The target is an isochorismatase-like domain-containing protein from bacteria.

Target sequence: MVDALIVVDVQNAFVSGAEAVPTSQQLIASINILLAKVRSANSLVIFLQNDGELGCLDEPYQFGWELFFPPQPNEFVVRKSEDNGFKGTLLQHILNDHHVKSLIICGVLSEMCVAATARAALELGFNVLLAHDAHATYDAHATYDVPAGPGSEGVPAAMAARAAEWSLGDEIIICASVNEVSFI

Starting nanobody, numbered sequentially rather than by an antibody scheme: EVQLVESGGGLVQAGGSLRLFCAASGFTSSNYAFAWLRQAPGKRREWVAMIRASGSTYYADSVKDRFTISRDNAKNTVSLQMNSLKPEDTAIYFCAASRLQYMSRESEVDHWGQGTQVTVSS

A model of the two together, with the target as the first chain:
């Protein structure tokens, strides 16, 4: 059971239209389930909204920057300009003010903002849960020097998302589905 | 030695076209996302276009439908086709590369080119 839901960077540019992550339909369905559960429990919901630089898809006040899921009046929106959702934001203050001990993180991108925020939450002493079906990314390629050719075709988005989970070490709690998640 | 070298810049009349090239060397460019940024005199650098290792692309609104970014992994090159050029497109154009498949800020760039001047006369 978790005390809070953090929805990372689920903005129109990343989950709808031509530039959406490949698994956007599945991601949206999973986050709808999480939102229904957290709202039914009257638990804390925080949306992170990334501010991209001039000309980026997530440049503030463009359609792509707007949150895909509309927040309810009692829910928080925290703007950020770093991958780590805690850095330079009120995220930790809000979580502490609501006495959060355990939280689930969902959203995009698995190996970037999701992983960075989850890692920071673990380092701050929170219990952190990810669901396999509630984070997503684009196709990725290995960052080490592997020559192009057979066996060096890059990393499909689903595999990049799994690698992001593994990068968080033994302290992260991973569940197979959002259906296994419950809120206090 | 890692290098990104831009070419194809120059003077062109408004309404004209120009094609920029970025030649990558010293690394396996096929695994990188590439972008074009530009900086007009007295202005901040802005993102123009990006192409992922997968080949998917995106564009700033100011250049959408006029500019096309493409890549040729066999030649380790990225290009920017610029059509219907306007005086406000006058800038130094920079090639950028990153291991990250989406860039929202310049600190995420791993490698920069030196830039090539594009001047659009009215």
């Amino acid at each position: 059971m978790v005390d809070a839901l953090i929805v990372v960077d689920v903005q129109n540019a990343f989950v709808s239209g031509a530039e959406a992550v490949p698994t956007s339909q599945q991601l949206i369905a999973s986050i709808n389930i999480l939102l229904a559960k957290v709202r039914s429990a009257n638990s804390l919901v925080i949306f992170l909204q990334n501010d991209g630089e001039l000309g980026c898809l997530d440049e503030p006040y463009q359609f792509g920057w707007e949150l895909f899921f509309p927040p309810q009046p009692n829910e928080f929106v925290v703007r950020k300009s770093e991958d780590n959702g805690f850095k330079g934001t009120l995220l930790q203050h809000i979580l502490n003010d609501h006495h959060v001990k355990s939280l689930i993180i969902c959203g995009v991108l698995s190996e970037m903002c999701v992983a960075a925020t989850a890692r920071a939450a673990l380092e701050l002493g929170f219990n952190v849960l990810l669901a396999h079906d509630a984070h997503a990314t684009y196709d990725a390629h290995a960052t080490y020097d592997v020559p192009a050719g057979p066996g060096s075709e890059g990393v499909p988005a689903a595999m990049a998302a799994r690698a992001a989970e593994w990068s968080l070490g033994d302290e992260i709690i991973i569940c197979a589905s959002v259906n296994e998640v419950s809120f206090i | 030695e890692v290098q990104l070298v831009e070419s194809g810049g120059g003077l062109v009349q408004a309404g004209g076209s120009l094609r920029l090239f970025c030649a990558a060397s010293g690394f396996t460019s096929s695994n990188y996302a590439f972008a074009w940024l530009r900086q007009a005199p007295g202005k901040r650098r802005e993102w123009v276009a990006m192409i992922r290792a997968s080949g998917s692309t995106y564009y700033a609104d100011s250049v959408k439908d006029r500019f096309t970014i493409s890549r040729d992994n066999a030649k380790n090159t990225v290009s920017l086709q610029m059509n219907s050029l306007k005086p406000e497109d006058t800038a130094i154009y920079f090639c950028a590369a990153s291991r990250l498949q989406y860039m929202s800020r310049e600190s995420e760039v791993d490698h920069w080119g030196q830039g090539t001047q594009v001047t659009v006369s009215s």

All structures and binding effects here are computed, not measured.

The first variant combines R52P, A53V and Y58W in the binder's CDR2. R52 forms a salt bridge with target E19 and lies against target Y138, A53 touches target H141, and Y58 rests on target E19 and L57. Is predicted binding increased, decreased or unchanged?

Decreased, so the starting design remains the incumbent, the best so far. The variant cannot be placed reliably on the target. Losing the salt bridge, constraining the loop with proline and crowding the interface with tryptophan are all plausible causes.

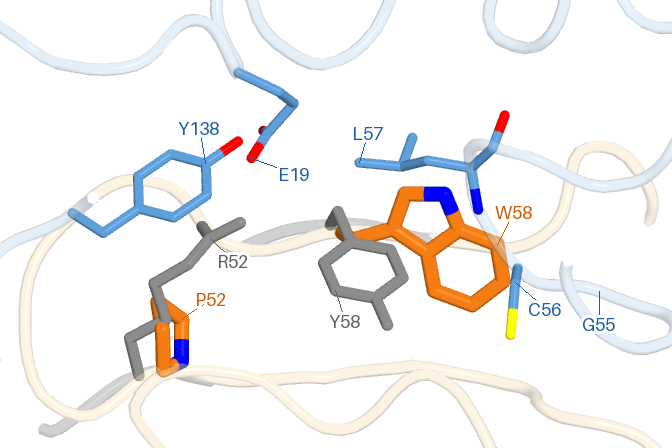
Binder edits Y58W and R52P laid onto the earlier pose near target E19, L57 and Y138, with old side chains gray, new ones orange and target residues blue. Dashes in these pictures mark polar contacts in a single prediction; the text follows the consensus of the predictions, so the two can differ.

R99M changes a CDR3 arginine that leans on target T143. Would this variant be expected to bind less well than the incumbent?

No, about as well, and the edit is not kept. Methionine touches the same threonine, while binder R105 picks up contact with target E82. Position 99 seems to offer a surface to pack against, with its charge mattering little.

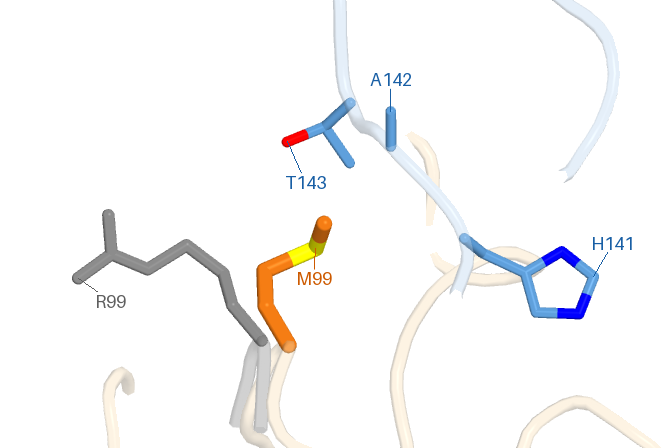
Binder edit R99M beside target H141, A142 and T143.

R52L replaces the arginine that meets target E19 and Y138. It comes with E106R in CDR3, where the glutamate's backbone hydrogen bonds to target E53 while the two negative charges sit close together. Does this pair damage the modelled interface?

Yes, binding likely suffers, and both edits are dropped. No dependable pose emerges. Reversing the charge near target E53 could relieve repulsion, but losing the salt bridge to target E19 may cost more, or the new arginine may fit poorly.

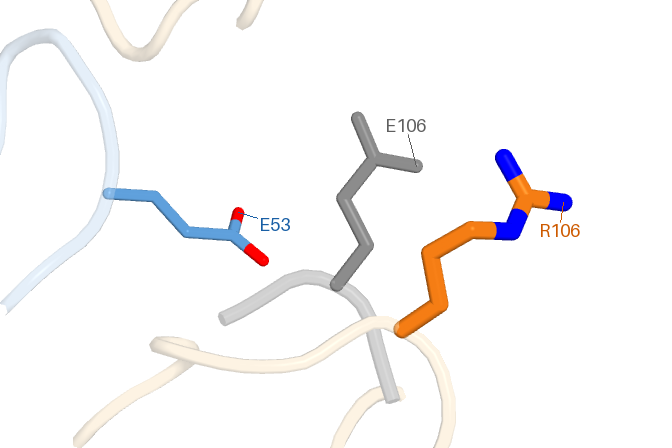
Binder edit E106R overlaid on the earlier pose, next to target E53.

Y58G, R99L and R105G come together. Y58 touches target E19 and L57, and R99 touches target T143. R105, in CDR3, hydrogen bonds to target N50 and the backbone of target S81, lies along target E53 and forms a salt bridge with target D83. Do the edits raise, lower or preserve predicted binding?

They lower it, and the incumbent stands. The variant's placement is uncertain. The glycines strip large side chains from separate parts of the interface, a likely cost, though no single edit can be blamed.

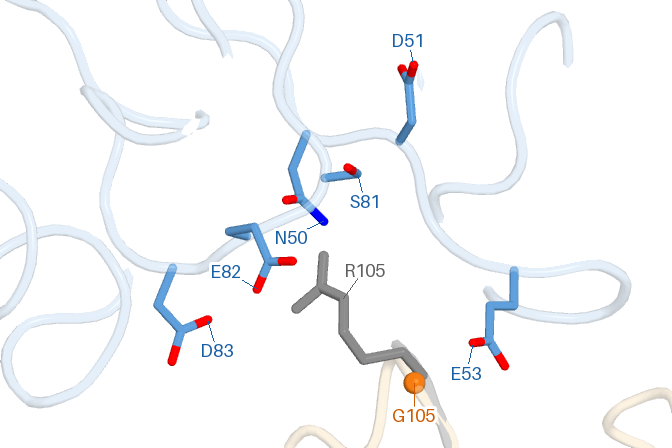
Binder edit R105G on the earlier pose, among target N50, E53, S81 and D83.

Q101M, Y102F and S104V all fall in CDR3. Q101 only grazes target D139 to H141. Y102 nestles against target F14, L57 and D58, hydrogen bonding to the last two. S104 also hydrogen bonds to target D58 and pairs backbone to backbone with target E53. Is binding predicted to be compromised?

Yes, and the edits are discarded. There is no trustworthy pose to inspect. Both hydroxyls facing target D58 disappear at once, and branched valine may be awkward where serine fits, but these effects cannot be separated.

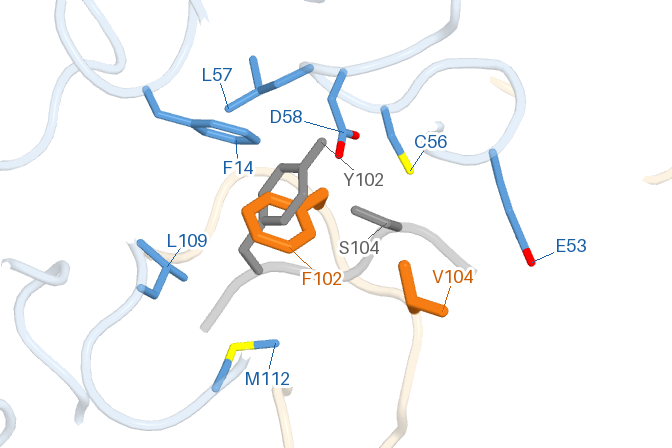
Binder edits Y102F and S104V with target F14, E53, L57 and D58.

Another CDR3 variant carries Q101T, S104E and R105L. It alters the lightly engaged Q101, the serine bonded to target E53 and D58, and the arginine reaching target N50, S81 and D83. Does computed binding increase, decrease or stay unchanged?

It decreases, and nothing carries forward. With no clear bound arrangement, chemistry offers only suspects: glutamate brings negative charge toward target D58, and leucine puts a hydrophobic group among polar neighbors.

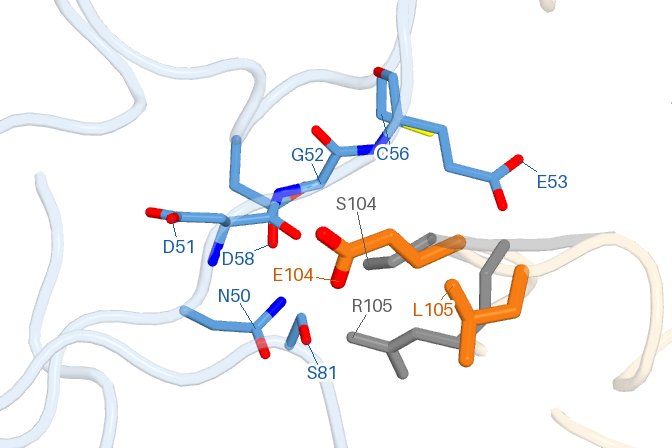
Binder edits R105L and S104E superimposed on the earlier pose, near target N50, E53, D58 and S81.

N31L changes a CDR1 residue resting on target H141. Alongside it, Q101N shortens the glutamine skimming the same target loop, and S104Q lengthens the residue bonded to target E53 and D58. Would this variant bind less well in the prediction?

Yes, less well, so it is set aside. It finds no convincing position on the target. Glutamine may be too long for the serine's space, although either companion edit could contribute.

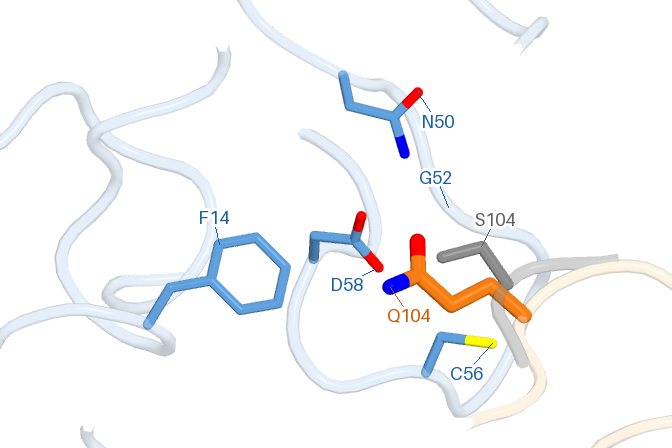
Binder edit S104Q placed on the earlier pose, with target N50, G52, C56 and D58.

N31G, on its own, removes the CDR1 side chain that touches target H141. Does that damage the predicted interface?

No, it likely benefits binding, and this variant becomes the incumbent. G31 only brushes target H141 and A142, so the contacts do not explain the gain. Glycine's small size and backbone freedom may let CDR1 settle more comfortably beside that loop.

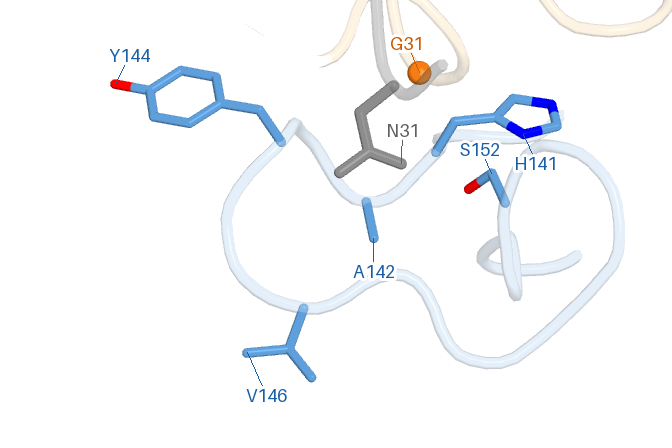
Binder edit N31G beside target H141, A142 and Y144.

S30D and G31N put an acid at a CDR1 position with no lasting target contact and restore asparagine where glycine skims target H141 and A142. Do they raise, lower or preserve expected binding?

They lower it, so the glycine design stays. D30 grazes target P147, N31 grazes target V146 and P147, and binder R105 loses its salt bridge to target D83. Undoing the helpful glycine probably contributes, while the aspartate's own effect is unknown.

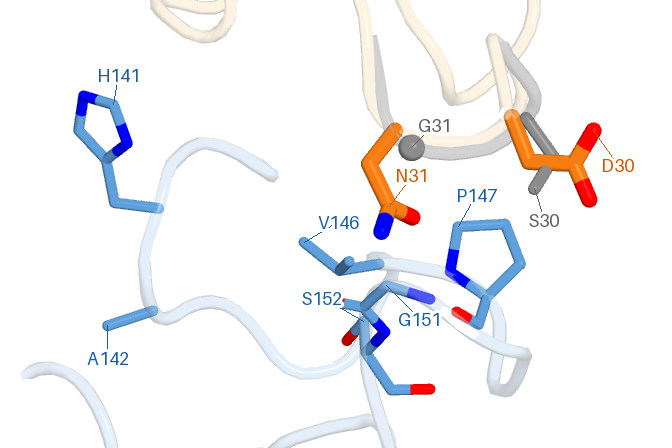
Binder edits G31N and S30D near target H141, A142, V146 and P147.

S54G, L100K and E106T span CDR2 and CDR3. S54 scarcely reaches target H141, L100 sits against M112 in a target helix, and E106 holds its negative charge near target E53. Do these edits compromise modelled binding?

They don't; they strengthen it, and all three join the incumbent. K100 keeps the contact with target M112 and adds a salt bridge to target D83, a natural role for a hydrocarbon stem with a charged tip. T106 retains the backbone hydrogen bond to target E53 without the repulsion, and G54 remains marginal. A better charge match to this acidic surface is the likely reason, though no edit is isolated.

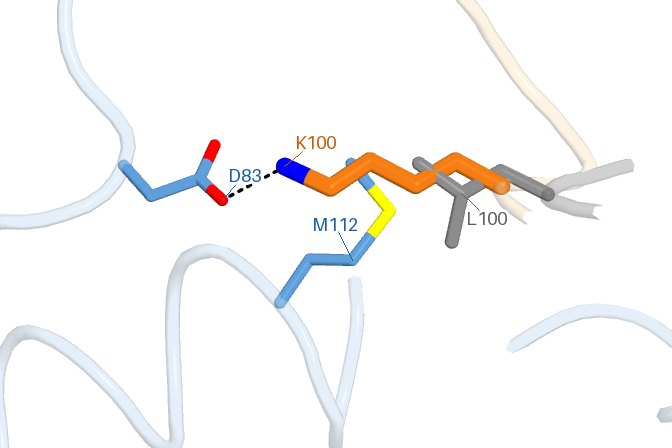
Binder edit L100K with target D83 and M112.

T57H changes a CDR2 residue in faint contact with target E19, and S104N changes the serine whose backbone pairs with target E53. Is predicted binding increased, decreased or unchanged?

Decreased, and neither edit is kept. H57 hardly engages target E19. N104 preserves the backbone bond, presses against target G52, C56 and D58, and hydrogen bonds to that aspartate. These added contacts do not explain the loss, though they could reflect crowding.

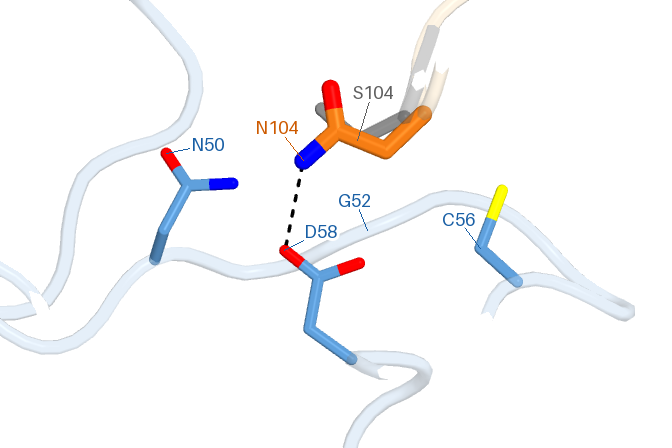
Binder edit S104N among target N50, G52, C56 and D58.

Y102M replaces the CDR3 tyrosine that touches target F14 and hydrogen bonds to target D58 and the target L57 backbone. Its partner, E108H, replaces a CDR3 glutamate close to the like charge of target D83. Would the variant be expected to bind less well than the incumbent?

No, it would bind better, and it takes over. M102 gives up the tyrosine's hydrogen bonds but fits against target F14, L57, L109 and Y138. H108 hydrogen bonds to target D83 and touches target M112. Binder S104 regains a hydrogen bond to target D58, while binder K100 loses its salt bridge. Flexible hydrophobic packing, relief of repulsion, or both could account for the gain.

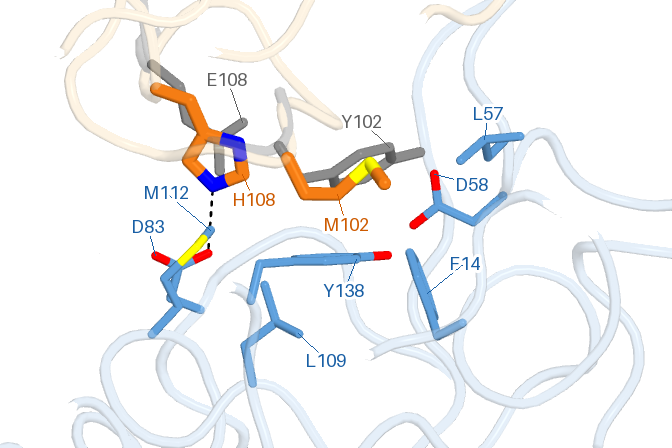
Binder edits Y102M and E108H with target F14, L57, D83, L109, M112 and Y138.

R105L now appears alone. The arginine bonds to target N50, S81 and D83 and lies against target E53 and E82, though it also sits near the positive target K80. Does the edit damage the computed interface?

Yes, binding likely suffers badly, and arginine stays. The leucine variant has no reliable pose. It probably leaves a strongly polar patch of the target without hydrogen bonding partners.

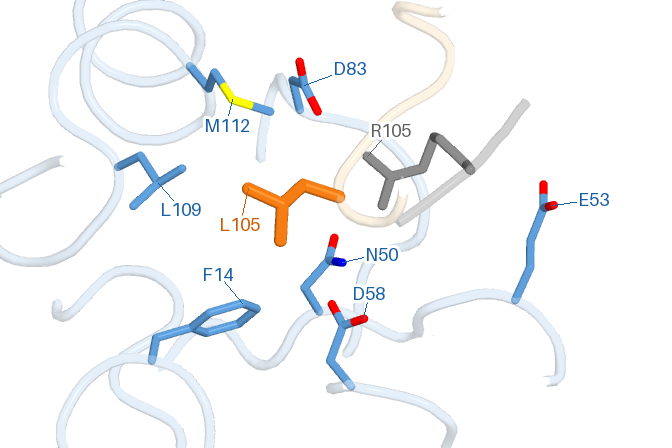
Binder edit R105L mapped onto the earlier pose, near target N50, E53, D58 and D83.

Y32V shrinks a CDR1 tyrosine that rests on target T143. Does it raise, lower or preserve predicted binding?

It lowers it, and the incumbent holds. V32 makes no persistent contact with the target, suggesting that valine is too short to span the gap the ring fills.

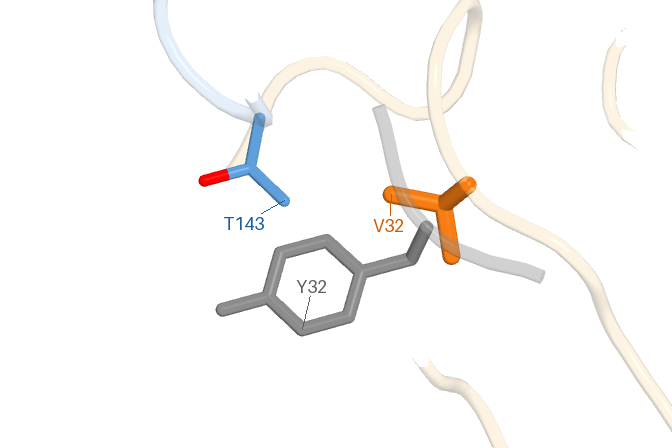
Binder edit Y32V beside target T143.

R52Y puts an aromatic ring in place of the CDR2 arginine that pairs with target E19 and touches target Y138. Is binding expected to be compromised?

Yes, severely, and the edit is rejected. Y52 touches target E19 and L57 but cannot form the salt bridge. Binder Q101 gains contact with target Y138, yet binder R44, A53 and Y58 lose theirs with target L54, H141 and E19, respectively. The charge pair may help seat the surrounding interface.

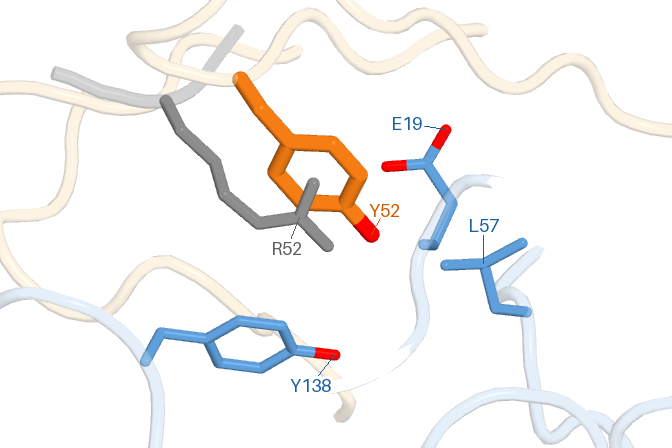
Binder edit R52Y with target E19, L57 and Y138.

R105T swaps the arginine bonded to target N50, S81 and D83 for a short polar residue. Is modelled binding increased, decreased or unchanged?

Essentially unchanged, so the incumbent is retained. T105 touches and hydrogen bonds to target E53, and binder K100 recovers its salt bridge with target D83. Threonine may be tolerated where leucine is not because it supplies a polar contact while the lysine takes over the charge pairing.

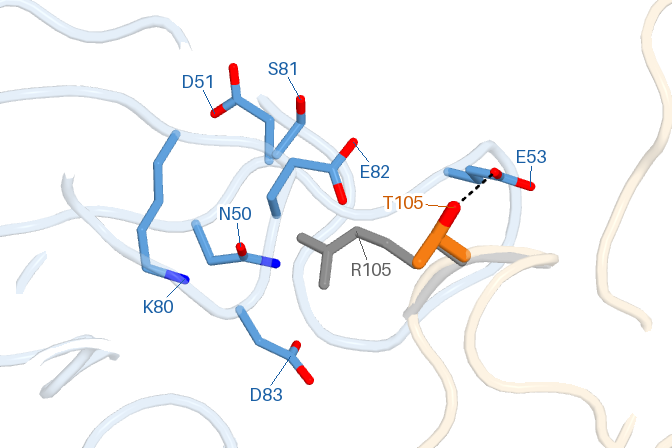
Binder edit R105T among target N50, E53, K80, S81 and D83.

The best design carries N31G, S54G, L100K, Y102M, E106T and E108H. It is predicted to bind far better than the start, with moderate confidence in its modelled interface.

Final sequence: EVQLVESGGGLVQAGGSLRLFCAASGFTSSGYAFAWLRQAPGKRREWVAMIRAGGSTYYADSVKDRFTISRDNAKNTVSLQMNSLKPEDTAIYFCAASRKQMMSRTSHVDHWGQGTQVTVSS

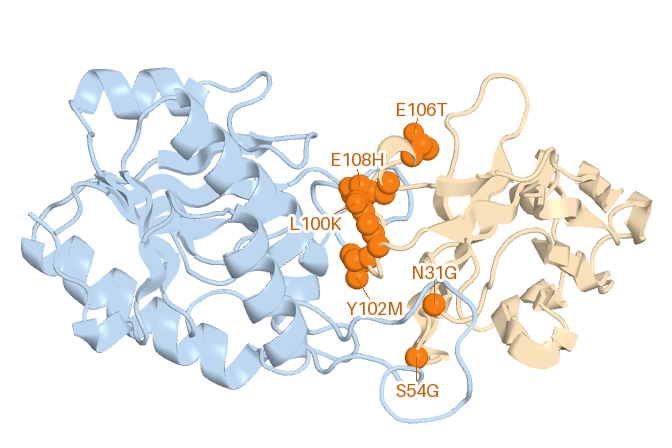
The whole final complex, with the target pale blue, the binder pale orange and side chains that differ from the start as orange spheres.

The predictions favor a binder that complements this target's acidic loops and covers the hydrophobic patch beside them. In CDR3, that means flexible, nonpolar M102 against target F14, L57, L109 and Y138, lysine at 100 near target M112 and D83, and nonacidic polar residues at 106 and 108, facing target E53 and D83. These gains come in groups, so their individual shares are uncertain. Binder position 105 appears to need polarity, with arginine or threonine serving, while position 99 accepts arginine or methionine. Small S104 looks safest, since every variant enlarging it fares worse, though always alongside other edits.

Elsewhere on the binder, the predictions favor positively charged R52 opposite target E19, glycine at 31, whose backbone bonds to target A142 in the final model, and the long reach of Y32 toward target T143. Binder T28 contacts target Y144 and D145, while Y58 and framework residues R44, E46, W47 and A60 line the target loop from E53 to L57, though none of these is tested alone. The things to avoid are acids facing the target's acids, leucine at binder position 105, extra bulk at 104, a short side chain at 32, and giving up the salt bridge at 52.